# Fitting a Nanobody to the Surface of Gluconokinase

How does a protein grip a surface where charged and oily groups lie side by side? This site on gluconokinase mixes acidic side chains with prolines, valine and aromatic rings. Covering nonpolar atoms is generally favorable, but taking water away from a carboxylate is costly unless a new partner replaces it.

Target sequence: MEINRPALVVMGVSGCGKSSAAAAIAGTIGGRMIEGDSYHPPENVEKMRNGIPLNDEDRAGWLERLAGVLADGVAAGEIPVLACSALKARYRDVLRSRTPGLGFVFLELTREAAFERVGHRPGHYMPSSLVDSQFAALEPPVEEDGVLTVDATRPLADIVTDVRDWLSRGI

Starting nanobody: QLQLVESGGGLVQAGGSMRLSCAASGFPNPRYYGWHRQAPGKQRELVAKIYFDVANYDDSVKGRFTISRDNTKNTVYLQMNSLKVEDTAVYYCAAAVKLRFPNAYYWGQGTQVTVSS

The two are predicted to dock like this:
């Protein structure tokens, strides 16, 4: 499959299905799924385990690590597909910093849909109050190049089809 | 055809209030509205934005300005209270509608707000 982006980030608020979508997209395009949460330093993992929100300083090192992982995968001839919330424009800029042409897939949810999905997800411990904080932090990528916005409530196969079509058109 | 038309601007004394409106015609459910402003000799800056029902504000207007939307009228508003001379600018409405390609961001023509001392 011929695609026009060296790597992808699948982004959105908690409950949007970032990991599932990233895995399915990677499988379809012959890429490698990367779980962004696996790259947190131990300090961040401990904060998250204790329900303590991460600040921008906590995220800076993590985002630089992910930017490196994306660049290394591309240099190795792979097509990285990273699952990462990437809610603020400056976080996305860090991820772009080492990978020119990095594409983003924004899995869009309404607040109500995110609230319902977070409350019912097996194995997740995020309190529903964090949905509100994520929406307050979200800077939608409305003036950013290389972003495809998709409705996260659609069937996964339909989301993957839209992403494949987008990648094949050379935008 | 997609069109954004601002209204409600004019002259107001410092400390006063004003409400701007932006009617969005031909937009099939904008997810995002923004209000920007451009003072003479300055770059255009984002003042307030609303994504679905979540509003965010520039620090310079927080607590004084309120963005809201009326989906039945396809209209976004900017309520401006406690106005200062430095709020004098042309105010522009912006909207984004998810399109398959490209993601489109549209601007209105602007409405002048002048705050006199």
């Amino acid at each position: 499959m011929e695609i026009n982006r060296p790597a992808l980030v699948v982004m959105g608020v908690s409950g949007c299905g970032k990991s599932s979508a990233a895995a399915a997209i990677a499988g379809t395009i012959g890429g490698r799924m990367i779980e962004g949460d696996s790259y947190h330093p131990p300090e961040n993992v401990e904060k998250m385990r204790n329900g303590i929100p991460l600040n921008d300083e906590d995220r800076a090192g993590w985002l630089e690590r992910l930017a490196g992982v994306l660049a290394d995968g591309v240099a190795a001839g792979e097509i990285p597909v990273l699952a990462c919330s990437a809610l603020k424009a400056r976080y996305r800029d860090v991820l772009r910093s080492r990978t020119p042409g990095l594409g983003f897939v924004f899995l869009e949810l309404t607040r109500e849909a995110a609230f319902e999905r977070v409350g019912h997800r097996p194995g997740h411990y995020m309190p529903s109050s964090l949905v509100d904080s994520q929406f307050a932090a979200l800077e939608p990528p409305v003036e950013e190049d290389g972003v495809l916005t998709v409705d996260a409530t659609r069937p996964l196969a339909d989301i993957v089809t839209d992403v494949r079509d987008w990648l094949s058109r050379g935008i | 055809q997609l069109q954004l038309v601002e209204s409600g601007g004019g002259l107001v004394q410092a400390g006063g209030s004003m409400r701007l409106s932006c009617a969005a015609s031909g937009f099939p459910n904008p997810r995002y509205y923004g209000w920007h402003r451009q003072a003479p000799g300055k770059q255009r800056e984002l003042v307030a934005k609303i994504y679905f029902d979540v509003a965010n504000y520039d620090d310079s207007v927080k607590g004084r300005f309120t963005i809201s939307r009326d989906n039945t009228k396809n209209t976004v508003y900017l309520q401006m209270n406690s106005l200062k001379v430095e709020d004098t600018a042309v105010y522009y409405c912006a909207a984004a509608v998810k399109l398959r390609f490209p993601n489109a961001y549209y601007w209105g023509q602007g409405t002048q707000v002048t705050v006199s001392s």

The structures here are computed, and every effect on binding is likewise a prediction, not a measurement. Numbering is sequential along each chain, with no antibody scheme. All mutations are in the binder, whose three recognition loops are called CDRs.

## 1. Tyr57Ala

Problem: The starting nanobody has no reliable placement on the target. What does trimming a CDR2 ring with Tyr57Ala do?

Solution: Predicted affinity increases, and this variant becomes the current lead. Binder Ala57 makes no lasting target contact, so contacts do not explain the gain. The tyrosine may have obstructed docking.

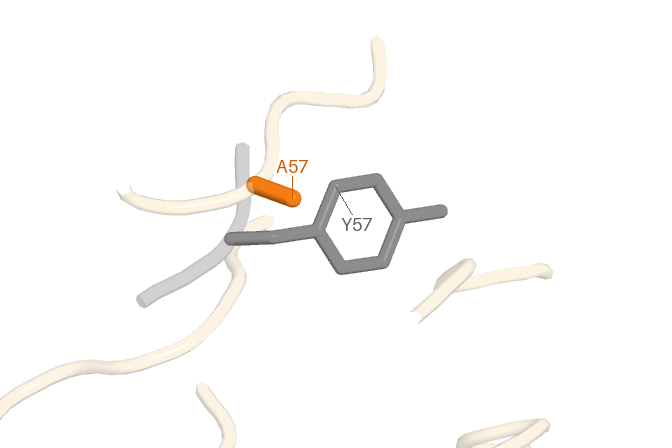
Tyr57Ala, with the old side chain gray and the new one orange; target residues, blue in close-ups, are too distant to appear here. Each close-up shows one of several predicted models, with close polar atoms joined by dashes; a bond that most other predictions lack is treated as absent in the text.

## 2. Lys98Arg

Problem: Lys98Arg keeps a positive charge in CDR3. Does the shape of that charge matter?

Solution: The modelled interaction gets stronger, and the mutation is kept. Lysine rests against target Thr149 and Val150; arginine also reaches target Asp151 and forms a salt bridge with Glu108. Its broad guanidinium group plausibly outweighs the packing lost by binder Val54 and Asn56 against target Arg111 and Ala136, respectively.

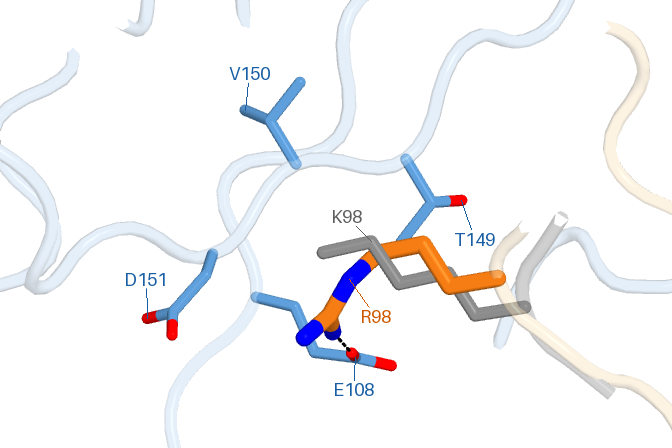
Lys98Arg beside target Glu108, Thr149, Val150 and Asp151.

## 3. Arg31Ser/Val54Ser/Arg98Pro

Problem: What follows when Arg31Ser/Val54Ser/Arg98Pro alters all three CDRs?

Solution: Predicted affinity decreases sharply, and no dependable pose remains. In the current lead, both arginines pair with target Glu108, while binder Val54 only grazes target Arg111 and Phe135. Losing two salt bridges is a likely cause, and proline also constrains the backbone, but the effects cannot be separated.

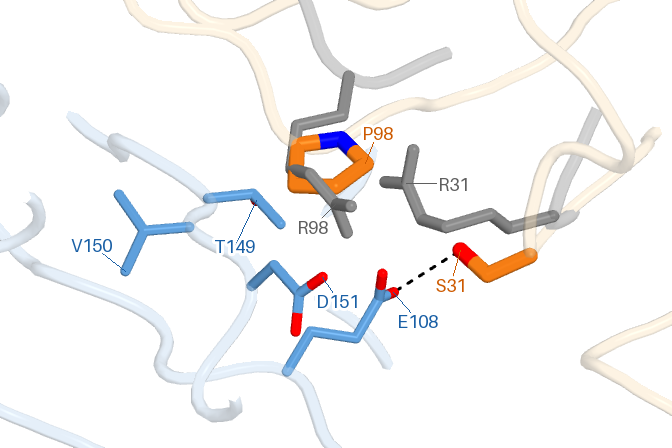
Arg98Pro and Arg31Ser with target Glu108, Thr149, Val150 and Asp151.

## 4. Asn103Tyr

Problem: How does CDR3 respond when Asn103Tyr exchanges a small amide for a ring?

Solution: This variant is expected to be a much weaker binder. The asparagine hydrogen-bonds to target Thr149 and the backbone of Val147, whereas tyrosine leaves the docking uncertain. The ring is probably too long to reproduce those bonds.

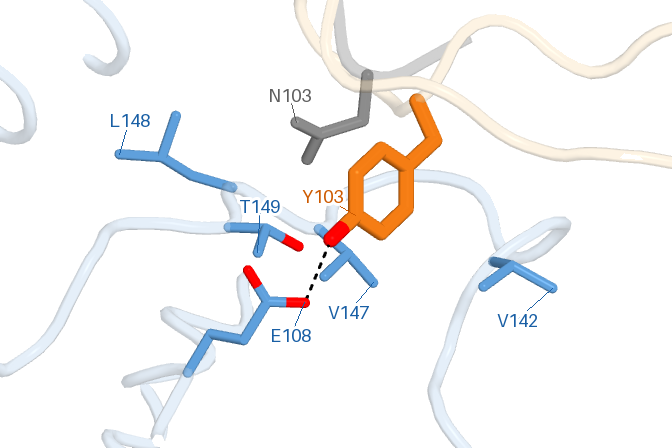
Asn103Tyr among target Glu108, Val142, Val147, Leu148 and Thr149.

## 5. Tyr32Phe

Problem: Tyr32Phe removes one hydroxyl from CDR1. What is the effect?

Solution: The nanobody is predicted to bind far more weakly. Tyrosine lies against target Val142, while phenylalanine meets target Pro140 instead. No hydrogen bond from the hydroxyl to the target is seen, so the contacts leave the size of this loss unexplained.

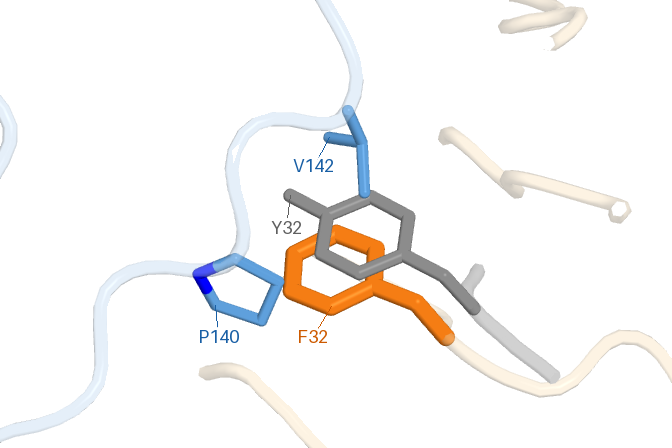
Tyr32Phe next to target Pro140 and Val142.

## 6. Tyr32Arg

Problem: What if Tyr32Arg puts a positive charge at the same position?

Solution: The modelled interaction gets much weaker. The ring's contact with target Val142 gives way to an unsettled pose. Together with the phenylalanine result, this suggests that the position depends on both ring and hydroxyl.

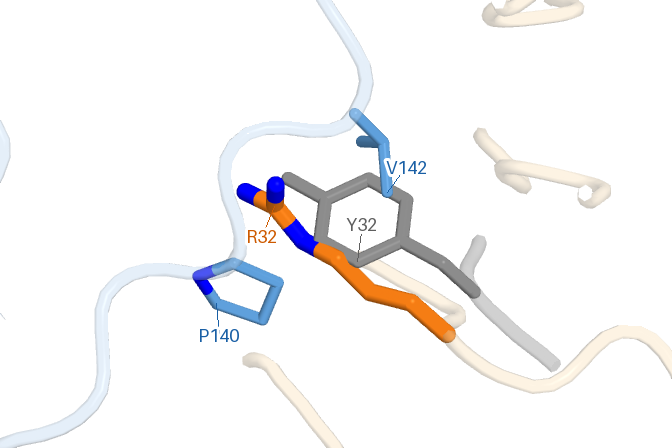
Tyr32Arg next to target Pro140 and Val142.

## 7. Val54Thr/Arg98Gly/Phe101Tyr

Problem: Val54Thr/Arg98Gly/Phe101Tyr brings two hydroxyls and a glycine into CDR2 and CDR3. How does it fare?

Solution: Predicted affinity falls steeply, with no clear docking. Glycine cannot replace arginine's salt bridge to target Glu108 and may loosen the loop. Binder Phe101 had also touched target Asp165, Trp166 and Arg169, while the valine made only glancing contact. No single mutation can be blamed.

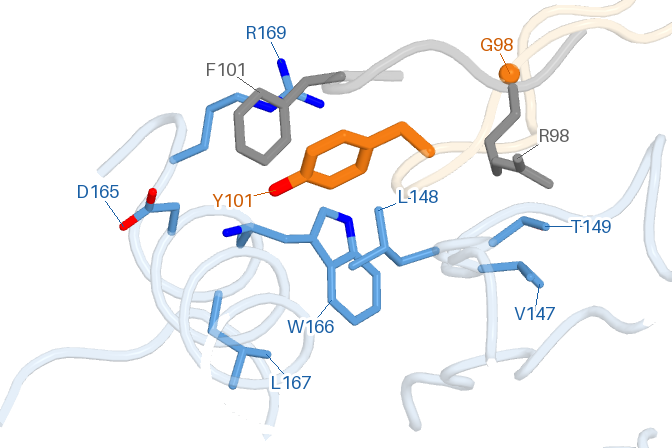
Phe101Tyr and Arg98Gly overlaid on the earlier pose, near target Thr149, Asp165, Trp166 and Arg169.

## 8. Asn103Ile

Problem: Asn103Ile offers CDR3 a nonpolar side chain smaller than tyrosine. What happens?

Solution: A much weaker binder is expected, and its placement is unresolved. Isoleucine's side chain cannot make asparagine's hydrogen bonds to target Val147 and Thr149. Both replacements point to a need for a compact polar group in this pose.

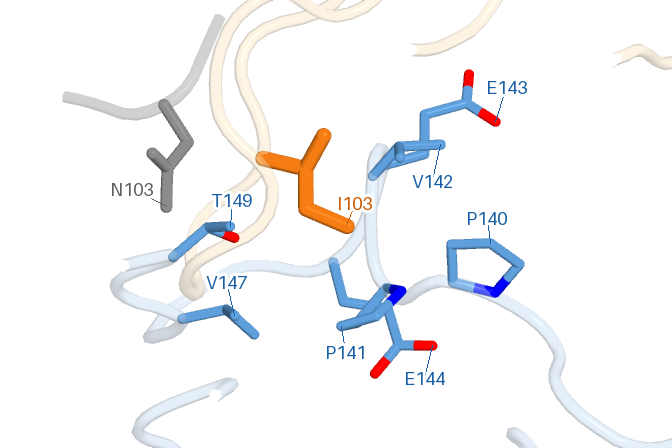
Asn103Ile overlaid on the earlier pose, with target Pro140 through Glu144, Val147 and Thr149.

## 9. Tyr51Ser

Problem: In CDR2, Tyr51Ser keeps a hydroxyl on a shorter side chain. Which way does the prediction move?

Solution: Predicted affinity decreases greatly. Tyrosine covers target Phe106, Glu108, Leu138 and Pro140 and hydrogen-bonds to that glutamate. Serine yields no convincing pose, presumably because it can neither fill the patch nor reach the carboxylate.

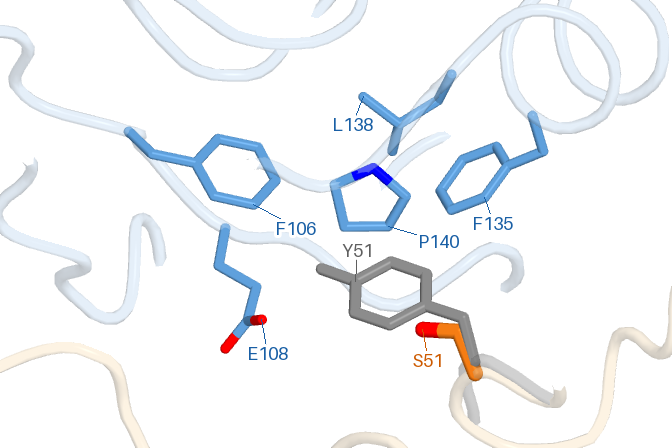
Tyr51Ser overlaid on the earlier pose, with target Phe106, Glu108, Phe135, Leu138 and Pro140.

## 10. Pro28Ser/Pro30Ile/Tyr105Leu

Problem: Pro28Ser/Pro30Ile/Tyr105Leu replaces two CDR1 prolines and a CDR3 ring. What results?

Solution: The variant is predicted to bind far more tightly and becomes the current lead. Binder positions 28 and 30 have no persistent target contact before or after. Where tyrosine leaned on target Val142 and Glu143, leucine keeps the valine contact and hydrogen-bonds through its backbone to the glutamate.

The pose also shifts. Binder Leu99 gains target Phe106, Pro140 and Pro141, while binder Ala96 leaves target Val142, and binder Arg98 gives up its salt bridge and its contact with target Thr149. New nonpolar burial may repay those losses, but no one mutation can take the credit.

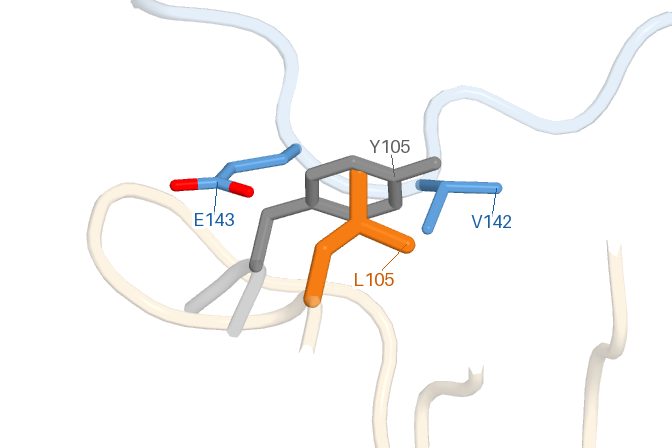
Tyr105Leu beside target Val142 and Glu143.

## 11. Phe101Asn/Pro102Ser/Asn103Thr

Problem: How does a run of small polar residues, Phe101Asn/Pro102Ser/Asn103Thr, suit CDR3?

Solution: The modelled interaction gets far weaker. In the current lead, the phenylalanine lies along target Glu143, Glu144 and Asp145; the proline brushes Glu143, and the asparagine's backbone bonds to it. In the shifted variant, the new asparagine meets target Leu148 and Asp162, serine skims target Thr149, and threonine touches target Val142. Despite gains elsewhere, binder Leu99 loses its three new contacts, which may contribute to the decline.

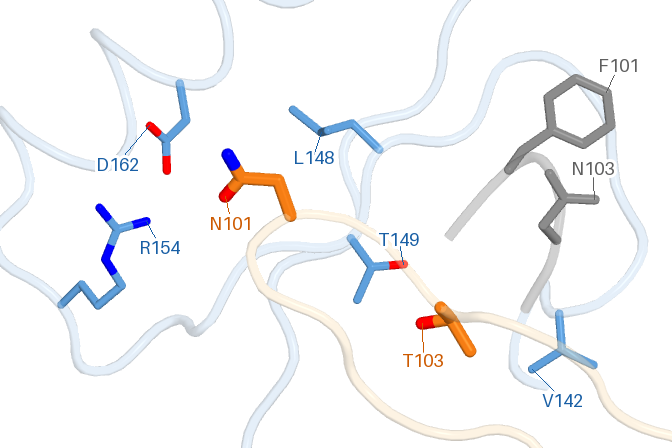
Phe101Asn and Asn103Thr near target Val142, Leu148, Thr149 and Asp162, with the old binder superimposed on the new pose.

## 12. Leu105Asn

Problem: Leu105Asn changes polarity in CDR3 while roughly preserving size. What do we expect?

Solution: Predicted affinity drops substantially. Asparagine touches target Glu143 but lacks leucine's backbone bond to it and its packing against target Val142. The nanobody moves, and although binder His36 gains a hydrogen bond to target Glu143, binder Leu99 again leaves its patch. Leucine at position 105 may help hold the loop in register.

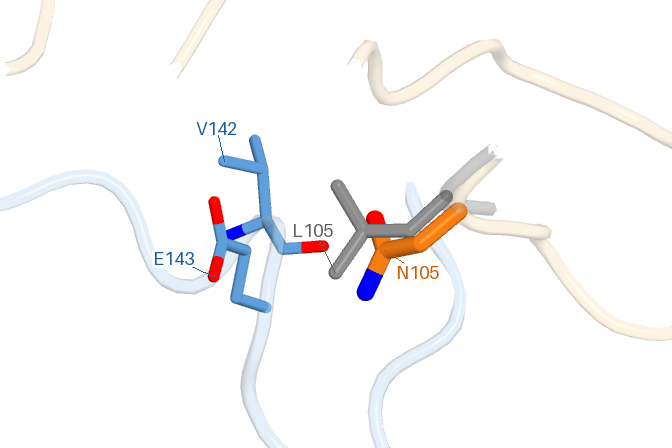
Leu105Asn near target Val142 and Glu143, with the old binder superimposed on the new pose.

## 13. Phe52Arg/Asn56Val/Phe101Asn

Problem: What comes of redistributing polarity across CDR2 and CDR3 with Phe52Arg/Asn56Val/Phe101Asn?

Solution: The variant is predicted to bind much more weakly and has no well-defined pose. Binder Phe52 had covered target Glu108 and Thr110, binder Asn56 had bonded to the backbone of target Ala136, and binder Phe101 had lined the acidic loop. Any of these losses could matter.

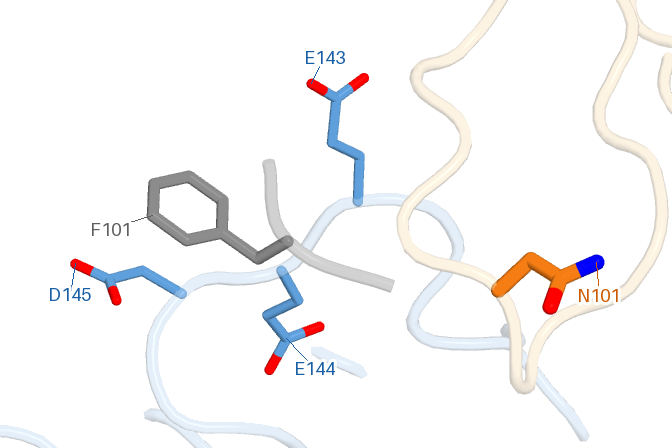
Phe101Asn overlaid on the earlier pose, with target Glu143, Glu144 and Asp145.

## 14. Arg31Glu

Problem: Arg31Glu reverses a CDR1 charge. How does the interface respond?

Solution: The modelled interaction weakens markedly, and docking becomes uncertain. Arginine forms a salt bridge with target Glu108, so glutamate probably turns an attraction into a repulsion.

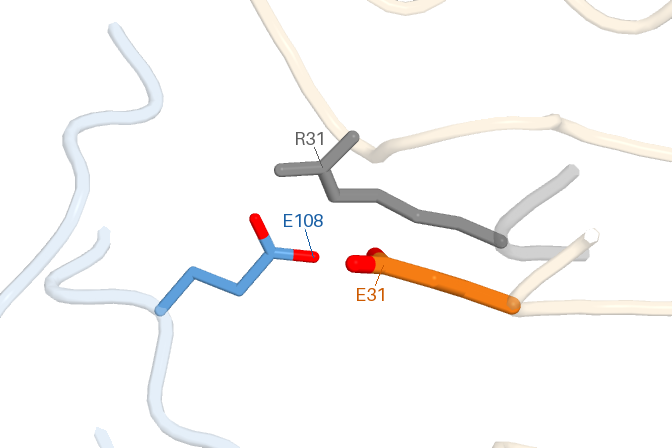
Arg31Glu with target Glu108.

## 15. Tyr51Lys

Problem: What does a long, positive side chain do in CDR2, as in Tyr51Lys?

Solution: This variant is expected to be a far weaker binder, with no reliable placement. Lysine could in principle pair with target Glu108, but it lacks tyrosine's flat face for target Phe106, Leu138 and Pro140. As with serine, the missing ring seems the likeliest explanation.

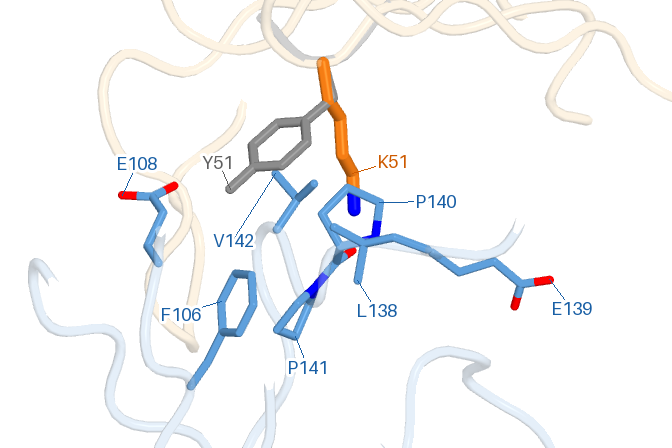
Tyr51Lys overlaid on the earlier pose, with target Phe106, Glu108 and Leu138 through Val142.

## What this target wants from a binder

The best design is variant 10, which carries Pro28Ser/Pro30Ile/Tyr57Ala/Lys98Arg/Tyr105Leu. Its interface is confidently modelled, and it is predicted to bind far more tightly than the start.

Final sequence: QLQLVESGGGLVQAGGSMRLSCAASGFSNIRYYGWHRQAPGKQRELVAKIYFDVANADDSVKGRFTISRDNTKNTVYLQMNSLKVEDTAVYYCAAAVRLRFPNALYWGQGTQVTVSS

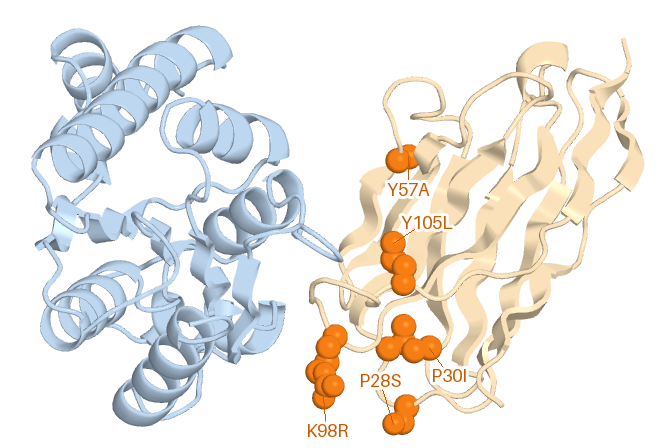
The final complex, with the target pale blue, the binder pale orange and side chains that differ from the start as orange spheres.

The predictions favor a nonpolar center, with binder Tyr51 and Leu99 over target Phe106 and Pro140, and binder Tyr32 and Leu105 against target Val142. Target Glu108 is met by a positive charge from binder Arg31, a hydroxyl from Tyr51 and a ring from Phe52.

Along the acidic loop, the favored pose uses packing by binder Phe101 and backbone hydrogen bonds from binder Arg100, Asn103 and Leu105. Binder Asn56 bonds to the backbone of target Ala136, and binder Asp53 pairs with target Arg111, although no variant isolates either contact.

The predictions argue against a negative charge at binder position 31, replacing tyrosine at 32 or 51, a polar amide at 105, and CDR3 changes that pull Leu99 off its hydrophobic patch.